Side-chain changes in a minibinder against a peanut RNase H domain

The starting design was a 66-residue minibinder that laid its third strand along a loop of the target, an RNase H type-1 domain-containing protein from Arachis hypogaea. The structures and binding effects described here are all computed estimates, and none was measured.

Target sequence: MKINVDATVPHDINRGVGVVIRNDMRIITASRTQAIPYPLEAHEAEAYATFWGLNFAKDYCFLKVILESNNIEVMDALKQRRYFNSCFRTFIIDAISLIRNFRIVEFSHVKRKKNRVVHELATLALTNPSCM

Starting binder sequence: QRERTLRFNENGKPKTVTVTSPVIDGYNLKKPDGSFLAFIILENGELPPITIDESSIRDFVDFVDQ

This is the structural model for those sequences.
């Protein structure tokens, strides 16, 4: 399963997050959007989106996932299990703690254009019901 | 820059779409009528989404993954 996450600015003072889950047939099986419950800077919002997306995917009981994000700083932090003192660190630690809910998790940086669908969903603040 | 053609069915009728730019990604959205809205992401340019039958999903995936 591939999971795409993004944090965008669809609201006045808050950022939105989006997650899109697709299966091996490139069918979108689940999606969600949410306003970020905290005032976060951009890189912190992207780290939060990653944690939030993994937490969402855990509820679908997938054993193997590839998480894709267009934020290289977050993906590098997760791959190297490195973090610093900040809200960014908190979200990275929380995301790492979720890895054990899956047999295999891979983190992949993708270009913004490859992340377009989840970016649009995070902007529109819509929830798209999944067919599983 | 080679042309690539996807052959697919829409409502049981054979159709084609041809692209001249490298394909970098693709997605399918299930529509209420059971068909799928298929998105093809090109390195250069834009392609409107197409409607494909469920029977064409495998061909779409193979086309994108090539």
């Amino acid at each position: 399963m591939k999971i795409n996450v993004d944090a965008t600015v669809p609201h006045d003072i808050n950022r939105g997050v989006g997650v899109v889950i697709r299966n091996d047939m490139r069918i979108i099986t689940a999606s969600r959007t949410q306003a970020i419950p905290y005032p976060l800077e951009a890189h912190e919002a992207e780290a939060y989106a990653t944690f939030w997306g993994l937490n969402f995917a855990k509820d679908y009981c997938f054993l193997k996932v590839i998480l894709e994000s267009n934020n290289i700083e977050v993906m590098d932090a997760l791959k190297q299990r490195r973090y610093f003192n900040s809200c960014f660190r908190t979200f990275i630690i929380d995301a790492i703690s979720l890895i054990r809910n899956f047999r295999i998790v891979e983190f992949s940086h993708v270009k913004r254009k490859k992340n377009r669908v989840v970016h649009e969903l995070a902007t529109l603040a819509l929830t798209n019901p999944s067919c599983m | 820059q080679r042309e690539r053609t996807l052959r697919f069915n829409e409502n049981g009728k054979p159709k084609t779409v041809t692209v001249t730019s490298p394909v970098i990604d693709g997605y399918n959205l299930k529509k209420p009528d059971g068909s799928f809205l298929a998105f093809i992401i090109l390195e250069n340019g834009e392609l409107p989404p197409i409607t494909i039958d469920e029977s064409s999903i495998r061909d779409f995936v193979d086309f994108v993954d090539q």

The site comprised the target's strand residue Arg22, its loop from Asp24 to Ile28, and a helical face from Lys113 to Leu124. The binder's Gly26 and Asn28 made backbone hydrogen bonds to the strand and loop, while its Asp25 formed salt bridges with target Arg22 and Arg26. Binder Tyr27 rested on target Ile28 and Val117, and the binder's helix covered target Met25 and Arg26. Each candidate was made from the best design so far, and every change refers to the binder.

With L42A and D65A, the target was predicted to be held much more weakly. Binder Leu42, in the fourth strand, had only grazed target Lys113, whereas Asp65, in the helix, had formed a salt bridge with target Arg26. Alanine offers neither bulk nor charge, and either loss could explain why no reliable pose emerged.

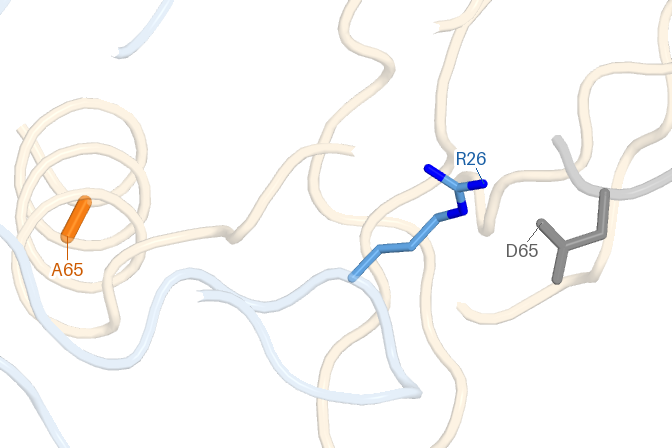
D65A is overlaid on the earlier pose beside target Arg26, with the old side chain gray, the new one orange and the target blue. Each close-up shows one of several predicted models, with close polar atoms joined by dashes; only those that persist from model to model count as bonds in the text.

Y27E, R58A and D65E together left the modelled hold looser, and the binder could not be placed with confidence. Glutamate at binder position 27 put a charge where a ring had covered the nonpolar target residues Ile28 and Val117, a plausible penalty. However, binder Arg58 also gave up the chain that had lain against target Met25, and the acid at position 65 grew longer.

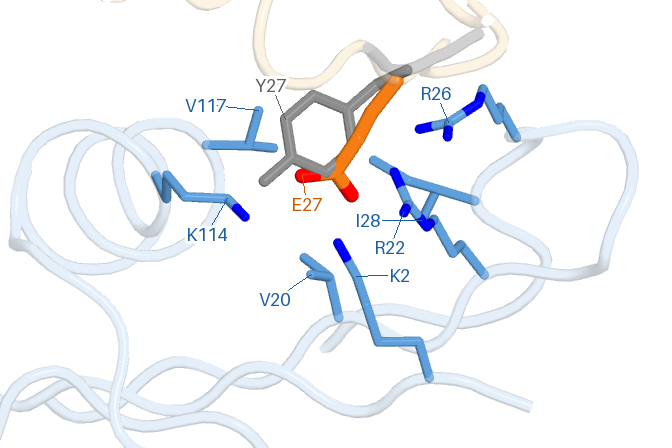
Y27E is shown among target residues including Arg22, Ile28 and Val117.

The L42K variant's predicted affinity sank far below that of the starting design, and its pose was uncertain. The leucine's faint contact with target Lys113 hardly explains this. It may have supported the binder's own fold, or the new lysine may have been unwelcome near a basic stretch of the target.

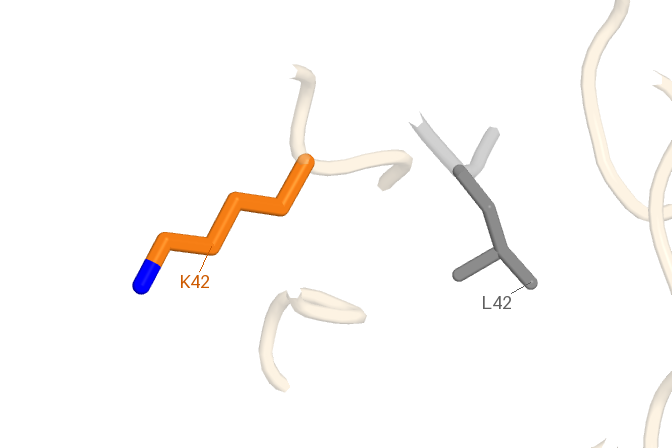
L42K is overlaid on the earlier pose, with no target residue near enough to draw.

The computed effect of Y27P was to reduce binding sharply, leaving no dependable pose. Proline removed the ring that had lain on target Ile28 and Val117. Lacking an amide hydrogen, it probably also distorted the binder's third strand between two residues that bonded to the target through their backbones.

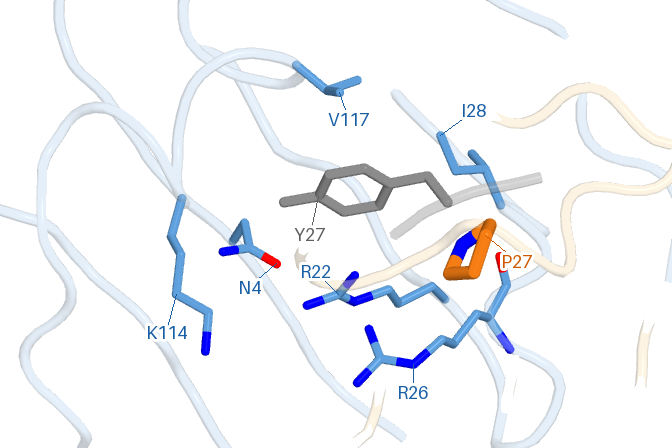
Y27P is overlaid on the earlier pose near target Arg22, Ile28 and Val117.

When D25A and F39L were combined, the predicted hold was much weaker and the pose unresolved. Binder Asp25 had paired with target Arg22 and Arg26 and leaned on Lys114, while Phe39, in the binder's fourth strand, had merely brushed target Arg116. The lost acid seemed the likelier cause, although the changes were not separated.

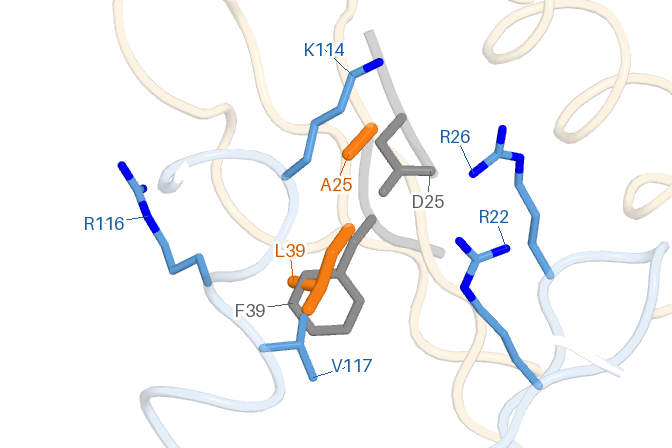
D25A and F39L are shown with target Arg22, Arg26, Lys114 and Arg116.

D25K with Y27W left the computed hold far looser, without a credible pose. Lysine put a positive charge where the binder's aspartate had bridged target Arg22 and Arg26, which would be expected to repel both. Tryptophan simultaneously enlarged the ring over target Ile28 and Val117.

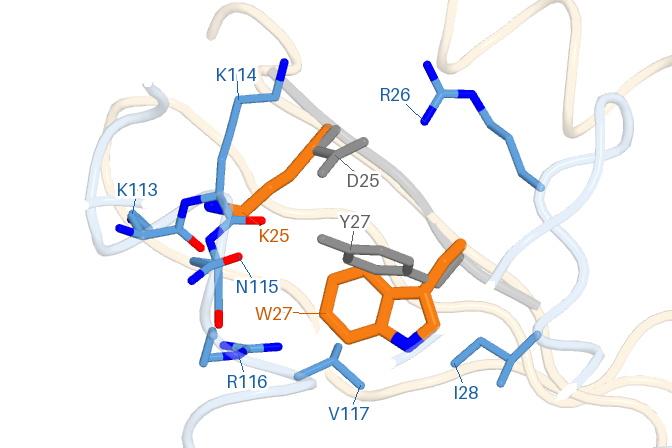
Y27W and D25K are overlaid on the earlier pose near target Arg26, Ile28, Lys114 and Val117.

For N28F, L29V and D65Q, affinity was predicted to fall steeply, and no trustworthy complex formed. Phenylalanine could not reproduce the hydrogen bonds from the binder's Asn28 side chain to the backbone of target Met25 and Arg26. Valine shortened the binder's reach toward target Ile28, and glutamine removed the charge paired with target Arg26. Any of these might have contributed.

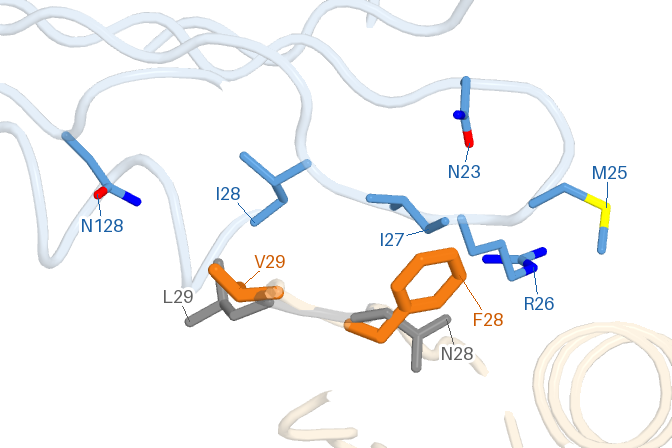
N28F and L29V are overlaid on the earlier pose beside target Met25 to Ile28.

Y27W, I41Y and G45Y did essentially nothing to predicted binding. The binder's tryptophan retained target Ile28 and Val117 and also reached Asn4, Val20 and Arg22. Its Tyr41 settled on target Arg116 and Val117, where isoleucine had only skimmed Lys113 and Arg116, and loop position 45 made no lasting contact. The extra contacts brought no net gain and were not kept. Tryptophan's acceptance here did suggest that D25K had been the main problem in the earlier pairing.

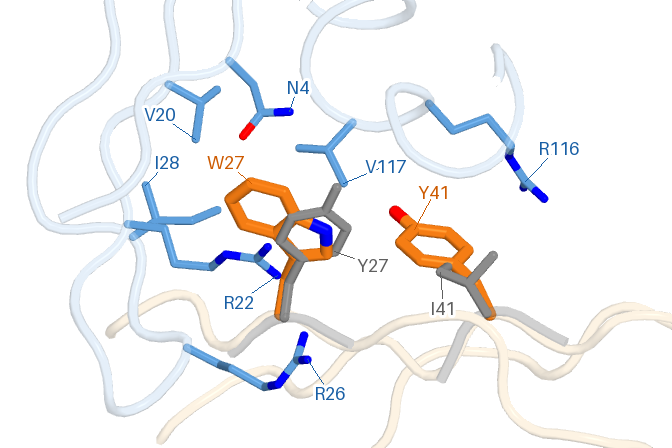
Y27W and I41Y are shown with target Asn4, Val20, Arg22, Ile28, Arg116 and Val117.

With L29I, K30L and I41K, the target was expected to be held far more weakly, and the pose became unreliable. Binder Leu29 had lain against target Ile28, and Lys30 had no steady partner. The new lysine at position 41 replaced a residue bordering target Lys113 and Arg116, so repulsion was possible, though a disturbed third strand was too.

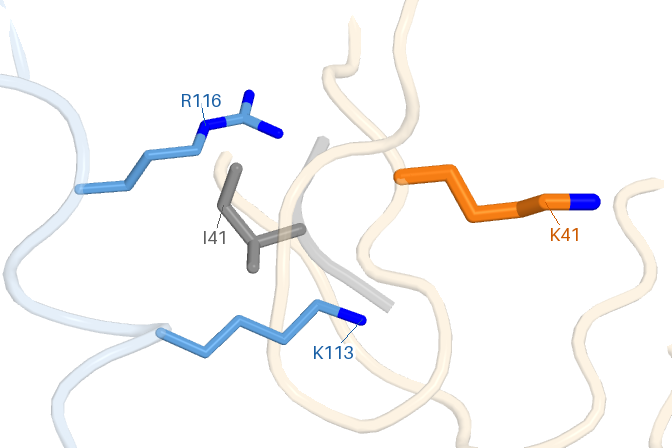
I41K is overlaid on the earlier pose near target Lys113 and Arg116.

P49K, E54K and R58Q made the modelled hold tighter. Binder position 49, in the fifth strand, and position 54, in the helix, had no steady target contact before or after, and Gln58 lay against target Met25 as arginine had. These contacts did not explain the gain. All three changes were carried forward in the new best design so far.

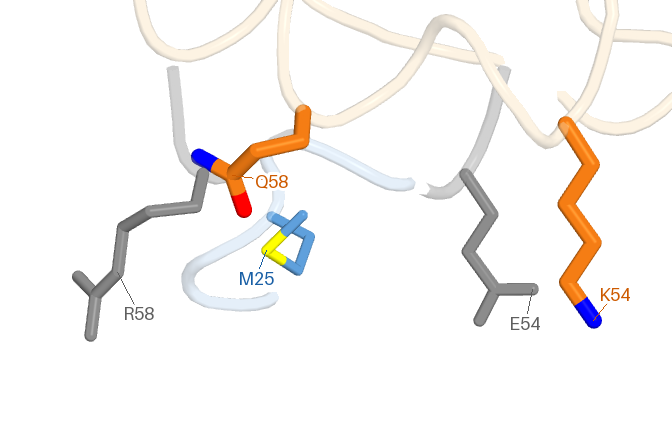
R58Q and E54K are shown with target Met25.

The Y27F variant's predicted affinity rose above that of the best design so far. In that design, binder Tyr27 had hydrogen-bonded to target Asn4 and touched Arg22, Ile28 and Val117. Phenylalanine kept the last two and reached Glu120 and Leu121, suggesting that without the hydroxyl the ring settled better against the target helix. Binder Ile24 and Leu42 gained backbone hydrogen bonds to target Lys114 and Arg116, respectively, and binder Ile41 met target Val117, although Asn28 lost its side-chain bond to target Arg26. The change was kept.

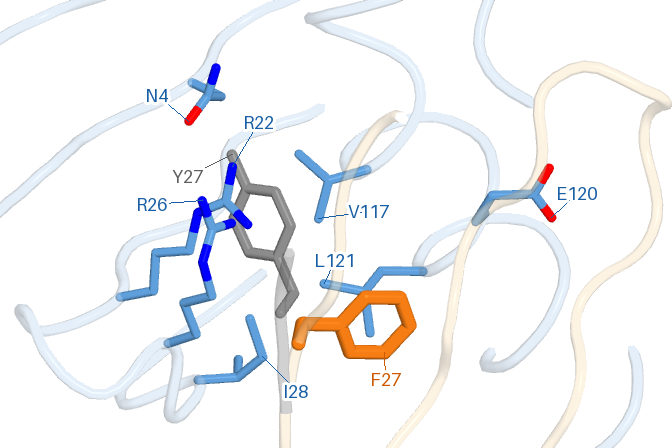
Y27F is shown with target Asn4, Arg22, Ile28, Val117, Glu120 and Leu121.

V61A, V64L and D65W, all in the binder's helix, greatly reduced computed binding. Ala61 scarcely reached target Met25, where valine had covered both Met25 and Arg26. Leu64 still touched target Arg26, but Trp65 replaced the salt bridge with a glancing contact, and binder Gly26 lost its backbone bond to the same arginine. Together the changes appeared to loosen the enclosure of that residue.

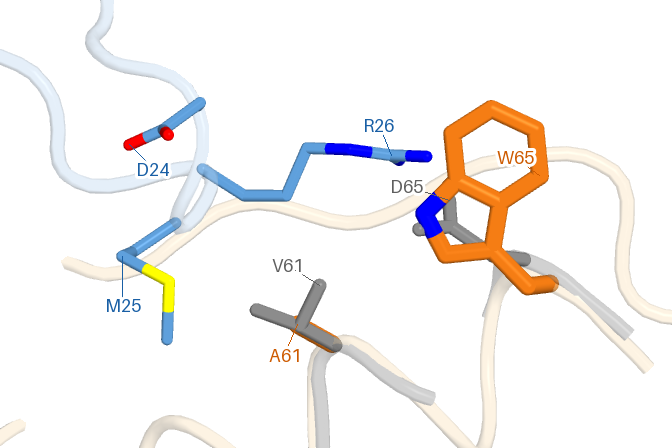
V61A and D65W are shown beside target Asp24, Met25 and Arg26.

With F27Y and L29A, the predicted grip was much weaker. The restored tyrosine bonded to target Asn4 again and left Glu120 and Leu121, while Ala29 hardly reached target Ile28. Binder Ile41 lost target Arg116 and Val117, and Phe39 shifted from target Leu124 to Val117. New contacts with target Lys114 did not compensate. Undoing Y27F presumably cost something, and shortening Leu29 may have added to it.

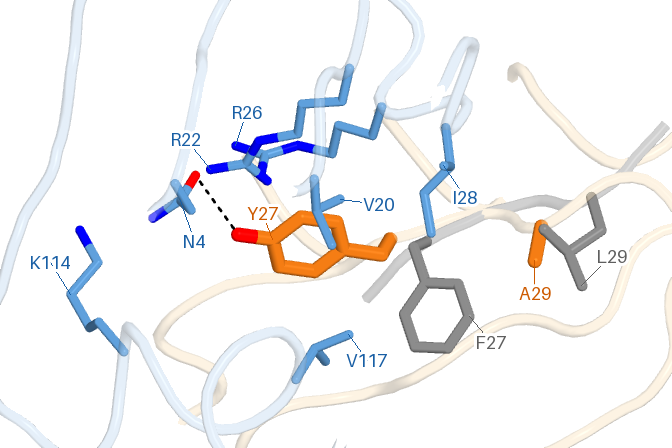
F27Y and L29A are shown with target residues including Asn4, Arg22, Ile28 and Val117.

N28Q left the modelled hold far looser, with no convincing pose. Binder Asn28 had paired its backbone with target Arg26 and Ile28, touched Ile27, and bonded through its side chain to the Met25 backbone. Glutamine carries the same amide one carbon farther out, which perhaps fitted poorly against this loop.

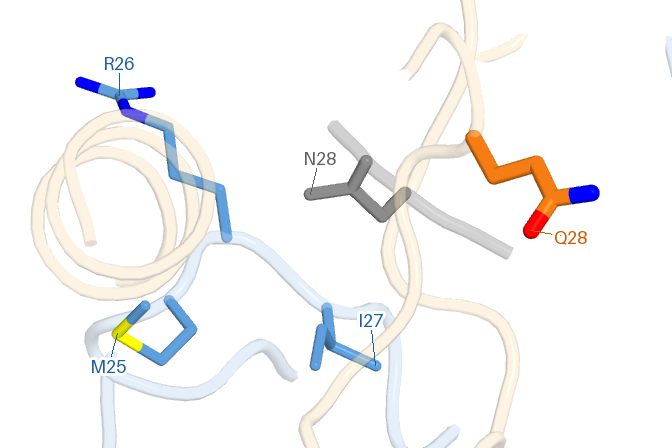
N28Q is overlaid on the earlier pose beside target Met25, Arg26 and Ile27.

For L29H and V61T, predicted affinity dropped well below that of the best design so far. Binder His29 abandoned target Ile28 and only brushed Leu124 and Met132. Thr61 gained a hydrogen bond to the target's Met25 backbone but lost Arg26, and the backbone bonds to target Lys114 and Arg116 disappeared. Polar replacements seemed poor substitutes for this nonpolar packing, though their separate effects were unknown.

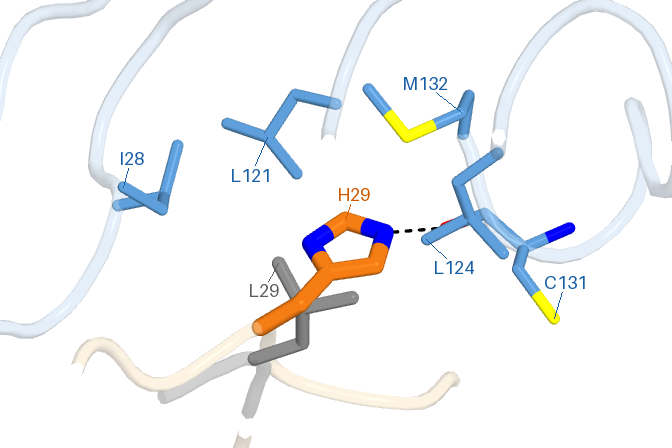
L29H is shown with target residues including Ile28, Leu124 and Met132.

R2P with N28L improved predicted binding, and both were kept. Binder position 2, in a loop, made no steady target contact either way. Leu28 gave up the side-chain bond to target Met25 but preserved the backbone pairing with Arg26 and Ile28, and packed against Arg26 as well as Ile27. Leucine branches at the same carbon as asparagine, so it may have fitted where glutamine and phenylalanine did not, although a contribution from proline could not be excluded.

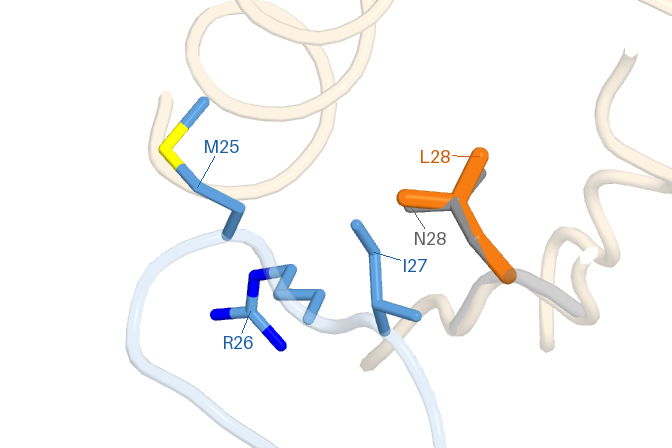
N28L is shown with target Met25, Arg26 and Ile27.

The best design overall carried R2P, Y27F, N28L, P49K, E54K and R58Q. It was predicted to bind far better than the starting design, with a confidently modelled interface.

Final binder sequence: QPERTLRFNENGKPKTVTVTSPVIDGFLLKKPDGSFLAFIILENGELPKITIDKSSIQDFVDFVDQ

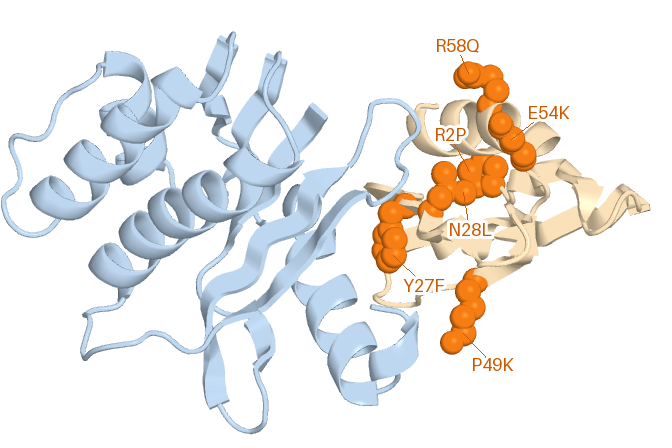
The final complex is shown with the target pale blue, the binder pale orange and the changed side chains as orange spheres.

For this target, the predictions favored a strand that bonded to the target through the backbones of binder positions 26 and 28, with a compact side chain such as leucine at 28. They preferred phenylalanine at binder position 27, against target Ile28, Val117 and Leu121, and leucine at 29, against target Ile28. Aspartates at binder positions 25 and 65 met the target's arginines, Val61 and Val64 helped cover its loop, and Phe39 and Ile41 lay along its helix. The clearest changes to avoid were proline at 27, glutamine at 28 and lysine at 42. On the less direct evidence of combined changes, the predictions also disfavored losing either aspartate, placing charge at 27 or lysine at 41, and making 29 or 61 smaller or more polar.